The target is the cell shape determination protein CcmA from Spirochaetota.

Target sequence: MPTVQKSVIDEDEIDTVLAADIEFSGSIDTPKSLLIKGKVSGSIRCGDDLYIAEKASVSAQIEAVRLVVRGTLAGKVRVSESIQILAGSKVTAELDCADIYIEEGAEKR

Starting minibinder: GYLIIRFNSNPVNGTLRHKDTTITFTPLSDGTVKVESDDLPPKYKDVIIKKNEPVVFIDKDGNKYISELIN

Predicted starting complex, target first:
């Protein structure tokens, strides 16, 4: 079986959270983990784990170490270690990563 | 390192938590962005992000933020 995340994400363990009410256009650069629950466009540089929540909508140029997608993702994505595209997600982004797992029920074009 | 946030144009309206600090960004009618937080030292409680004037925040735990409104 491919690697599948089996537990609910504990938001308190994530260094930075963009709440569901966020509507952001611009750039975000953090060396730490990031969870996006709202709407983000532009660019994201994350030096650790990046999580895109179920109701989040992200259209961005992304750099991260690990990426987990439950929501909507478009743009260009470069991830150094792994990408997990989970059930219910809608991904149209170009993905550059050596290790990509796509869970049954995800939409990847 | 720093949490760096650069807004392209229209203001952010929403909530961000970094570590134990919660910040709400509120757009103002003049195109600037108001920063509100009960978790920042009092000197930052009514800070306004103006176009092309970066603002550095330091929270109670020493976490550093750079916020900038571009354009």
């Amino acid at each position: 079986m491919p690697t599948v995340q089996k537990s609910v994400i504990d938001e308190d363990e994530i260094d930075t959270v963009l709440a569901a009410d966020i509507e952001f256009s611009g750039s975000i650069d953090t060396p730490k983990s990031l969870l996006i629950k709202g709407k983000v466009s532009g660019s994201i540089r994350c030096g650790d784990d990046l999580y895109i929540a179920e109701k989040a909508s992200v259209s961005a140029q992304i750099e991260a170490v690990r990426l987990v997608v439950r929501g909507t993702l478009a743009g260009k994505v470069r991830v150094s270690e792994s990408i997990q595209i989970l059930a219910g997600s809608k991904v149209t982004a170009e993905l550059d990563c050596a290790d990509i797992y796509i869970e049954e029920g995800a939409e990847k074009r | 390192g720093y949490l760096i946030i650069r807004f392209n144009s229209n203001p952010v309206n929403g909530t961000l938590r970094h570590k134990d600090t919660t910040i709400t960004f509120t757009p103002l009618s003049d195109g600037t962005v108001k920063v509100e937080s009960d978790d920042l030292p009092p000197k930052y409680k009514d800070v306004i992000i103006k176009k092309n004037e970066p603002v550095v925040f330091i929270d109670k735990d020493g976490n550093k933020y750079i916020s900038e409104l571009i354009n």

All structures and outcomes here are computed predictions, and none has been checked by experiment.

What happens when the binder's loop takes the mutation N8F?

Result: The variant ranks better and becomes the incumbent. F8 keeps the backbone pairing with target S25 and still lies against target S25 and G26, but gives up asparagine's side-chain hydrogen bond to that serine. The ring may compensate by covering more of these small residues.

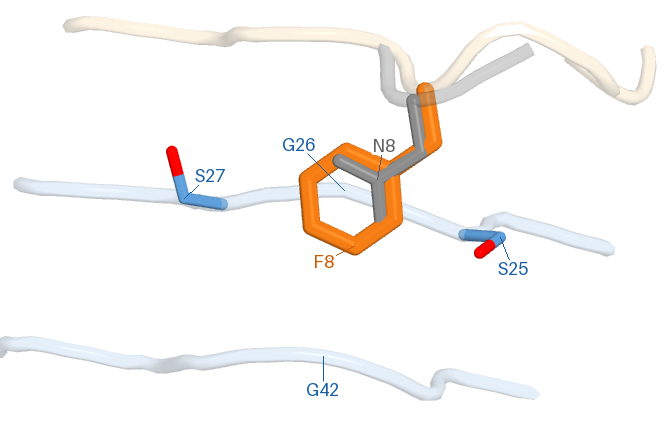
N8F beside target S25, G26 and S27, with the old side chain gray, the new one orange and target residues blue. Only one of the repeated predictions is pictured each time, with dashes for its possible hydrogen bonds; the discussion ignores those that don't recur across predictions.

How does the binder fare with H18Y+N52G?

Result: It ranks worse, so the incumbent stays. In the second strand, Y18 rests against target T16 without the hydrogen bond that H18 makes there. Binder L16 also loses touch with that threonine, although binder Y2 gains contacts with target D29 and T30. Loop position 52 has no lasting target contact, making H18Y the likelier cause, but the two mutations are not separated.

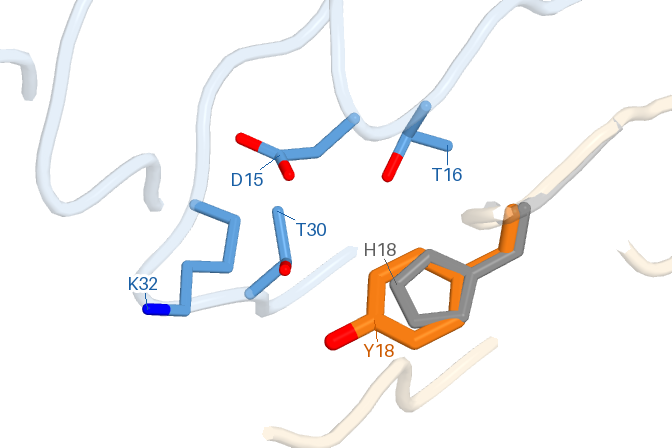
H18Y with target D15, T16, T30 and K32.

What does I4L+F8D do?

Result: The pair gives a predicted loss and is not kept. In the first strand, L4 makes the same backbone pairing and packing with target D29 as I4. D8 adds a side-chain hydrogen bond to target S25, while binder L16 loses contact with target T16. These contacts do not show which mutation is responsible.

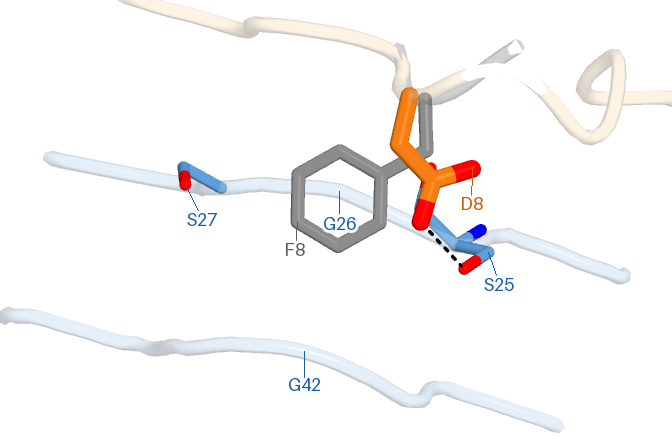
F8D with target S25, G26 and S27.

Where does F8D+P11F stand against the incumbent?

Result: It comes out far ahead in the prediction, and both mutations carry forward, with D8 replacing F8. Loop residue P11 has no stable target contact, whereas F11 lies against target F24. D8 hydrogen-bonds to target S25 and the backbone of target G26. Binder V12 leaves target F24 and pairs its backbone with target E23, and binder L16 loses contact with target T16. Aromatic packing and added hydrogen bonds plausibly both help, though their shares cannot be separated here.

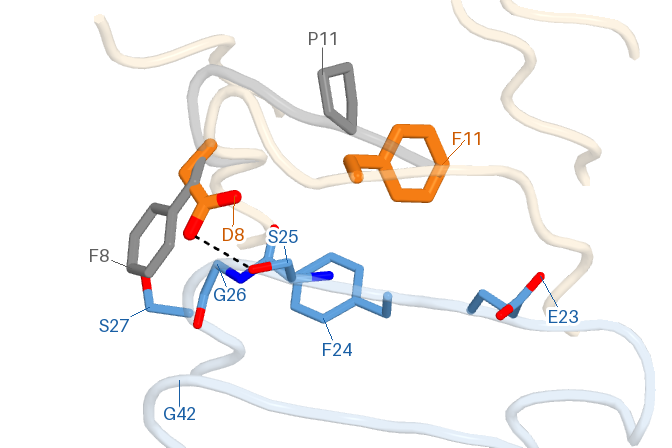
F8D+P11F with target E23, F24, S25 and G26.

What is the effect of I4L alone on this incumbent?

Result: The calculation strongly disfavors it. L4 keeps its contacts with target D29, and binder Y2 gains contacts with target D29, T30 and P31, but D8 loses its bond to the target G26 backbone. The contacts hardly explain so large a loss. Isoleucine branches next to the backbone and tends to favor strands, so it may support the pairing better than leucine.

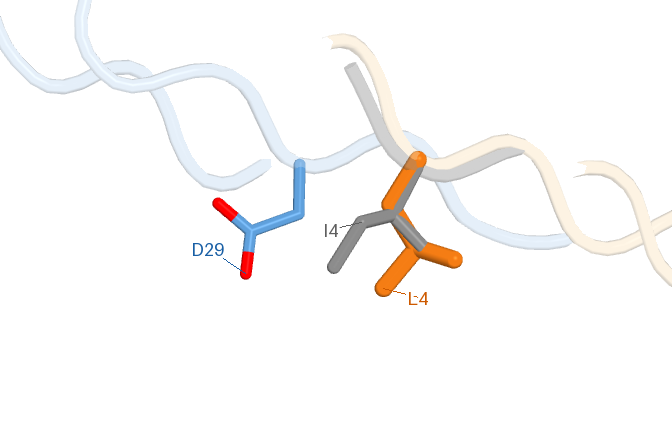
I4L beside target D29.

How does R6H, further along the binder's first strand, affect the complex?

Result: It is predicted to destabilize the complex greatly. R6 pairs its backbone with target S27, but H6 pairs with target D29, two residues along. Binder I4 loses that aspartate and binder I5 loses target F24. The strand appears to slip out of register, and new contacts from binder S9 and N10 around target F24 and S25 do not make up for it.

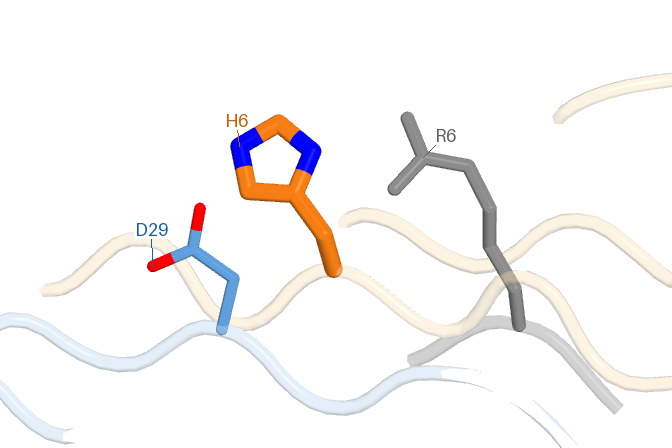
R6H near target D29, with the old binder overlaid on the new pose.

What comes of L16V+H18T in the binder's second strand?

Result: A large predicted loss follows. V16 still meets target L18, but T18 only grazes target D15 and T16 and lacks histidine's hydrogen bond. Binder I4 and D8 also lose contacts. The shorter side chains may reach the target less well, though neither mutation is tested alone.

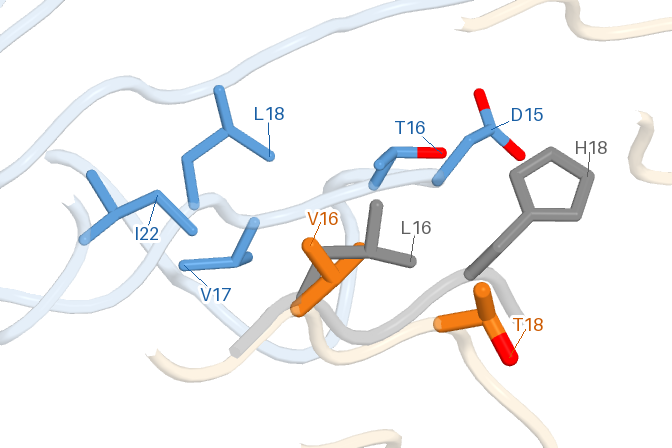
L16V+H18T with target D15, T16, V17 and L18.

How does the binder respond to R6Y?

Result: It ranks far worse. The pose shifts, and Y6, like H6, pairs with target D29 in place of S27, which now pairs with binder D8. Binder I4 and I5 again lose their partners. Arginine's own contact is through the backbone, so why it is preferred is unclear, but both ring side chains seem to encourage a less favorable register.

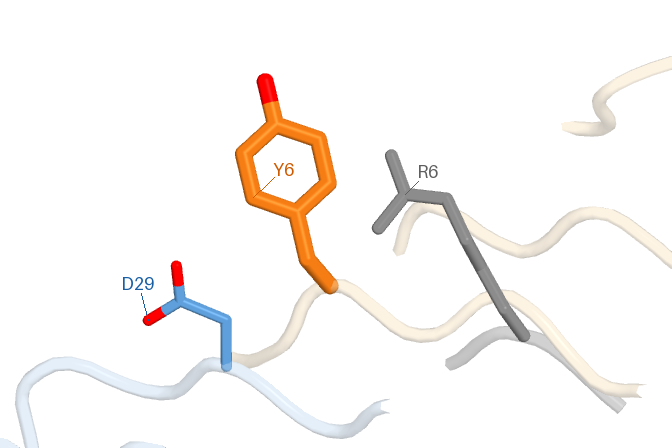
R6Y near target D29, with the old binder overlaid on the new pose.

What does the calculation make of V12D+R17H in the second strand?

Result: The variant falls far behind. Its placement on the target is too uncertain for new contacts to be read. In the incumbent, V12 pairs with and leans on target E23, while R17 pairs with target V17 and hydrogen-bonds to the backbones of target E11 and I14. Aspartate might repel the glutamate, and histidine may lack arginine's reach, but either explanation is tentative.

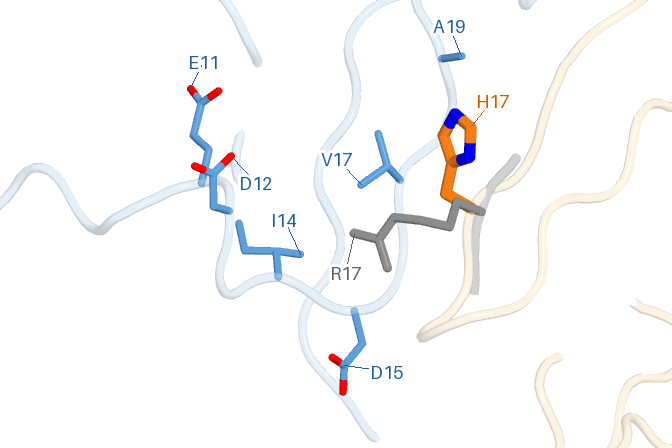
R17H with target E11, I14 and V17.

How does F11Q+K19Y, in two binder loops, compare?

Result: It ranks about the same, and the incumbent stays. Q11 only brushes target E23 and F24. Y19 keeps the backbone pairing and packing with target D15 but loses the salt bridge. Binder I4, D8 and V12 also shed contacts, while binder Y2 gains hydrogen bonds to target D29 and T30. Gains may offset losses, so a level outcome does not show that either mutation is harmless alone.

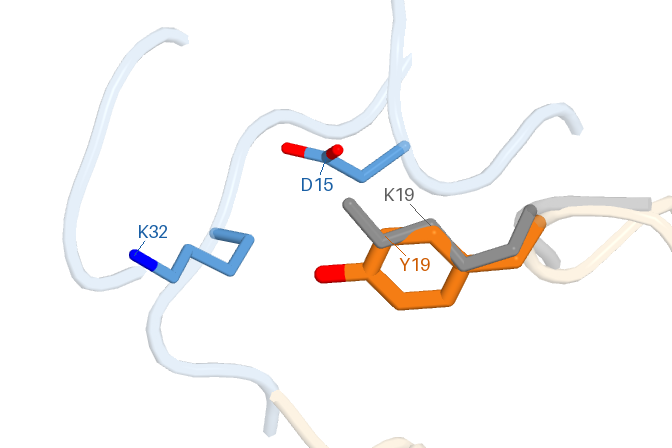
K19Y with target D15 and K32.

What follows from F7P+F11W?

Result: The pair is heavily disfavored by the calculation. P7, in the first strand, still touches target F24, but W11 leaves that ring and only skims target E23. Binder V12 loses its contacts with that glutamate, and D8 its bond to target G26, although binder Y2 and L3 gain contacts. Proline may distort the strand, tryptophan may fit poorly, or both.

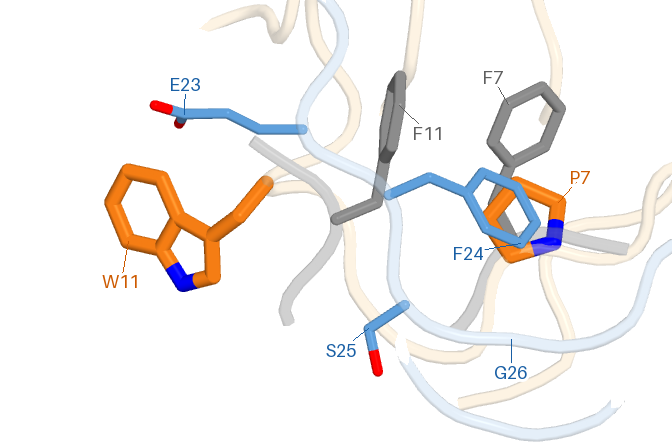
F7P+F11W with target E23, F24, S25 and G26.

How do the binder loop mutations N10H+K19R turn out?

Result: They rank far worse. Position 10 makes only glancing contact with target S25 before and after, and R19 retains lysine's backbone pairing, packing and salt bridge with target D15. The contacts do not explain this loss.

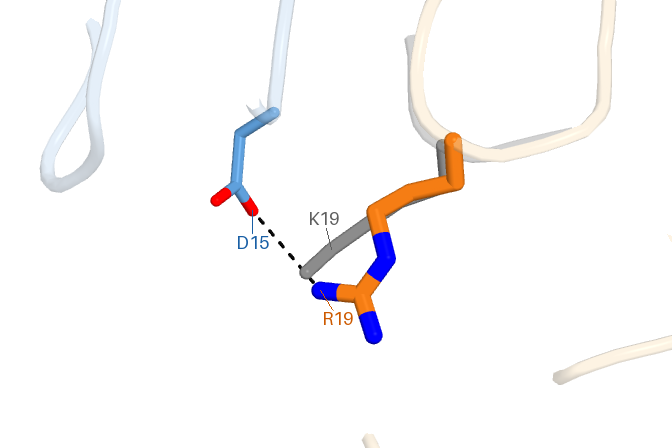
K19R beside target D15.

What does V12P do in the binder's second strand?

Result: It is predicted to destabilize the complex substantially. V12 pairs its backbone with target E23 and rests against it, whereas P12 holds no lasting target contact. Binder L3 gains a contact with target T30. Proline lacks a backbone NH and fits strands poorly, which probably disrupts the pairing.

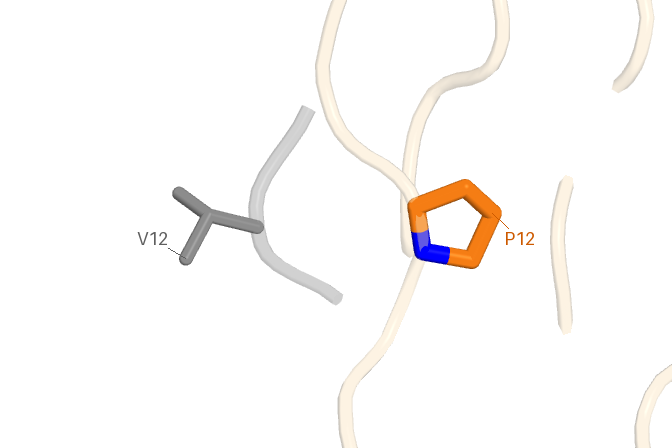
V12P with the old binder overlaid on the new pose and no target residue near enough to draw.

Where does the single mutation F11T leave the binder?

Result: It comes out far behind in the prediction. T11 loses target F24 and scarcely reaches target E23. Binder V12 returns to target F24 and gives up its backbone pairing with target E23, while binder I4 and D8 lose contacts. This isolates an advantage of phenylalanine over threonine. The V12 pairing is also absent with proline, glutamine or tryptophan at position 11, suggesting that F11 helps position its neighbor, although the level outcome of F11Q+K19Y implies that other arrangements can compete.

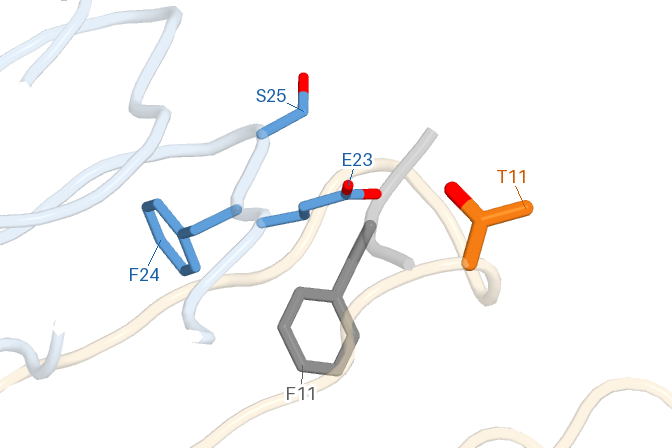
F11T with target E23, F24 and S25.

How is I5L, in the binder's first strand, ranked?

Result: It gives a large predicted loss. L5 keeps target F24 and also reaches target I28, and binder Y2 and L3 gain contacts, but D8 loses its packing and hydrogen bond with target G26. As at position 4, isoleucine may support the strand better than leucine. Touching more target residues does not by itself improve a design.

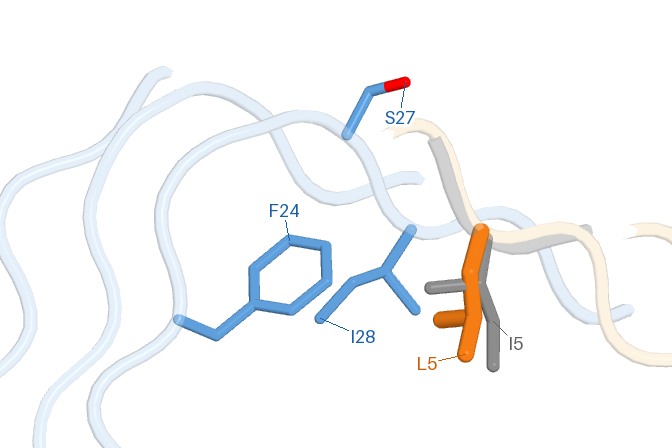
I5L with target F24, S27 and I28.

What about I23L+V56E, in the binder's third and sixth strands?

Result: The ranking is essentially unchanged, and the incumbent stays. Neither position has a persistent target contact before or after, which fits the outcome. Binder D8 loses its bond to the target G26 backbone here too, so losing that bond alone is unlikely to explain the large losses in other variants.

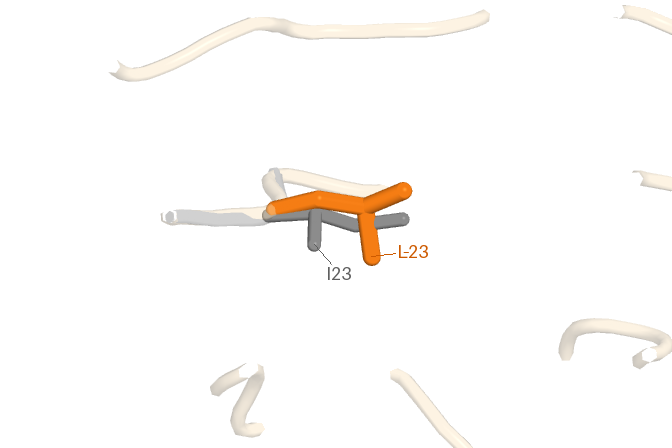
I23L, with no target residue near enough to draw.

The best design overall carries N8D+P11F relative to the start. It ranks far better than the starting binder, and its interface is predicted with confidence.

Final sequence: GYLIIRFDSNFVNGTLRHKDTTITFTPLSDGTVKVESDDLPPKYKDVIIKKNEPVVFIDKDGNKYISELIN

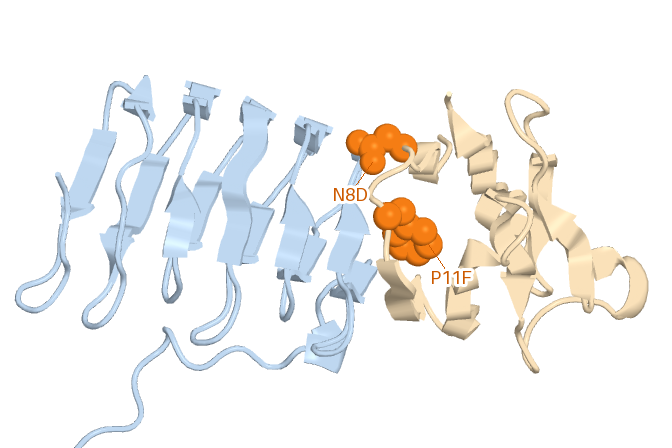
The final complex, with the target pale blue, the binder pale orange and the side chains of N8D+P11F as orange spheres.

Against this target, the predictions favor a binder that pairs backbone to backbone along two stretches. Binder positions 4, 6 and 8 pair with target D29, S27 and S25. Binder positions 12 and 13 pair with target E23, and positions 15, 17 and 19 with target A19, V17 and D15.

On that frame, they favor hydrophobic side chains around target F24, supplied by binder I5, F7 and F11, and isoleucine over leucine at positions 4 and 5. Arginine at binder position 6 keeps the favored register, and valine suits position 12. Position 8 admits different chemistry: phenylalanine ranks above asparagine, and hydrogen-bonding aspartate serves in the best design alongside F11.

The best design also has binder L16 against target L18, R17 reaching the backbones of target E11 and I14, H18 hydrogen-bonding to target T16, and K19 in a salt bridge with target D15. These positions are tested only in paired mutations, so their individual needs are less certain, and one variant stays level without the salt bridge.

The predictions argue against leucine at binder positions 4 or 5, histidine or tyrosine at 6, threonine at 11 and proline at 12. More broadly, they disfavor mutations that shift or break the strand pairing, unless something else makes up the loss.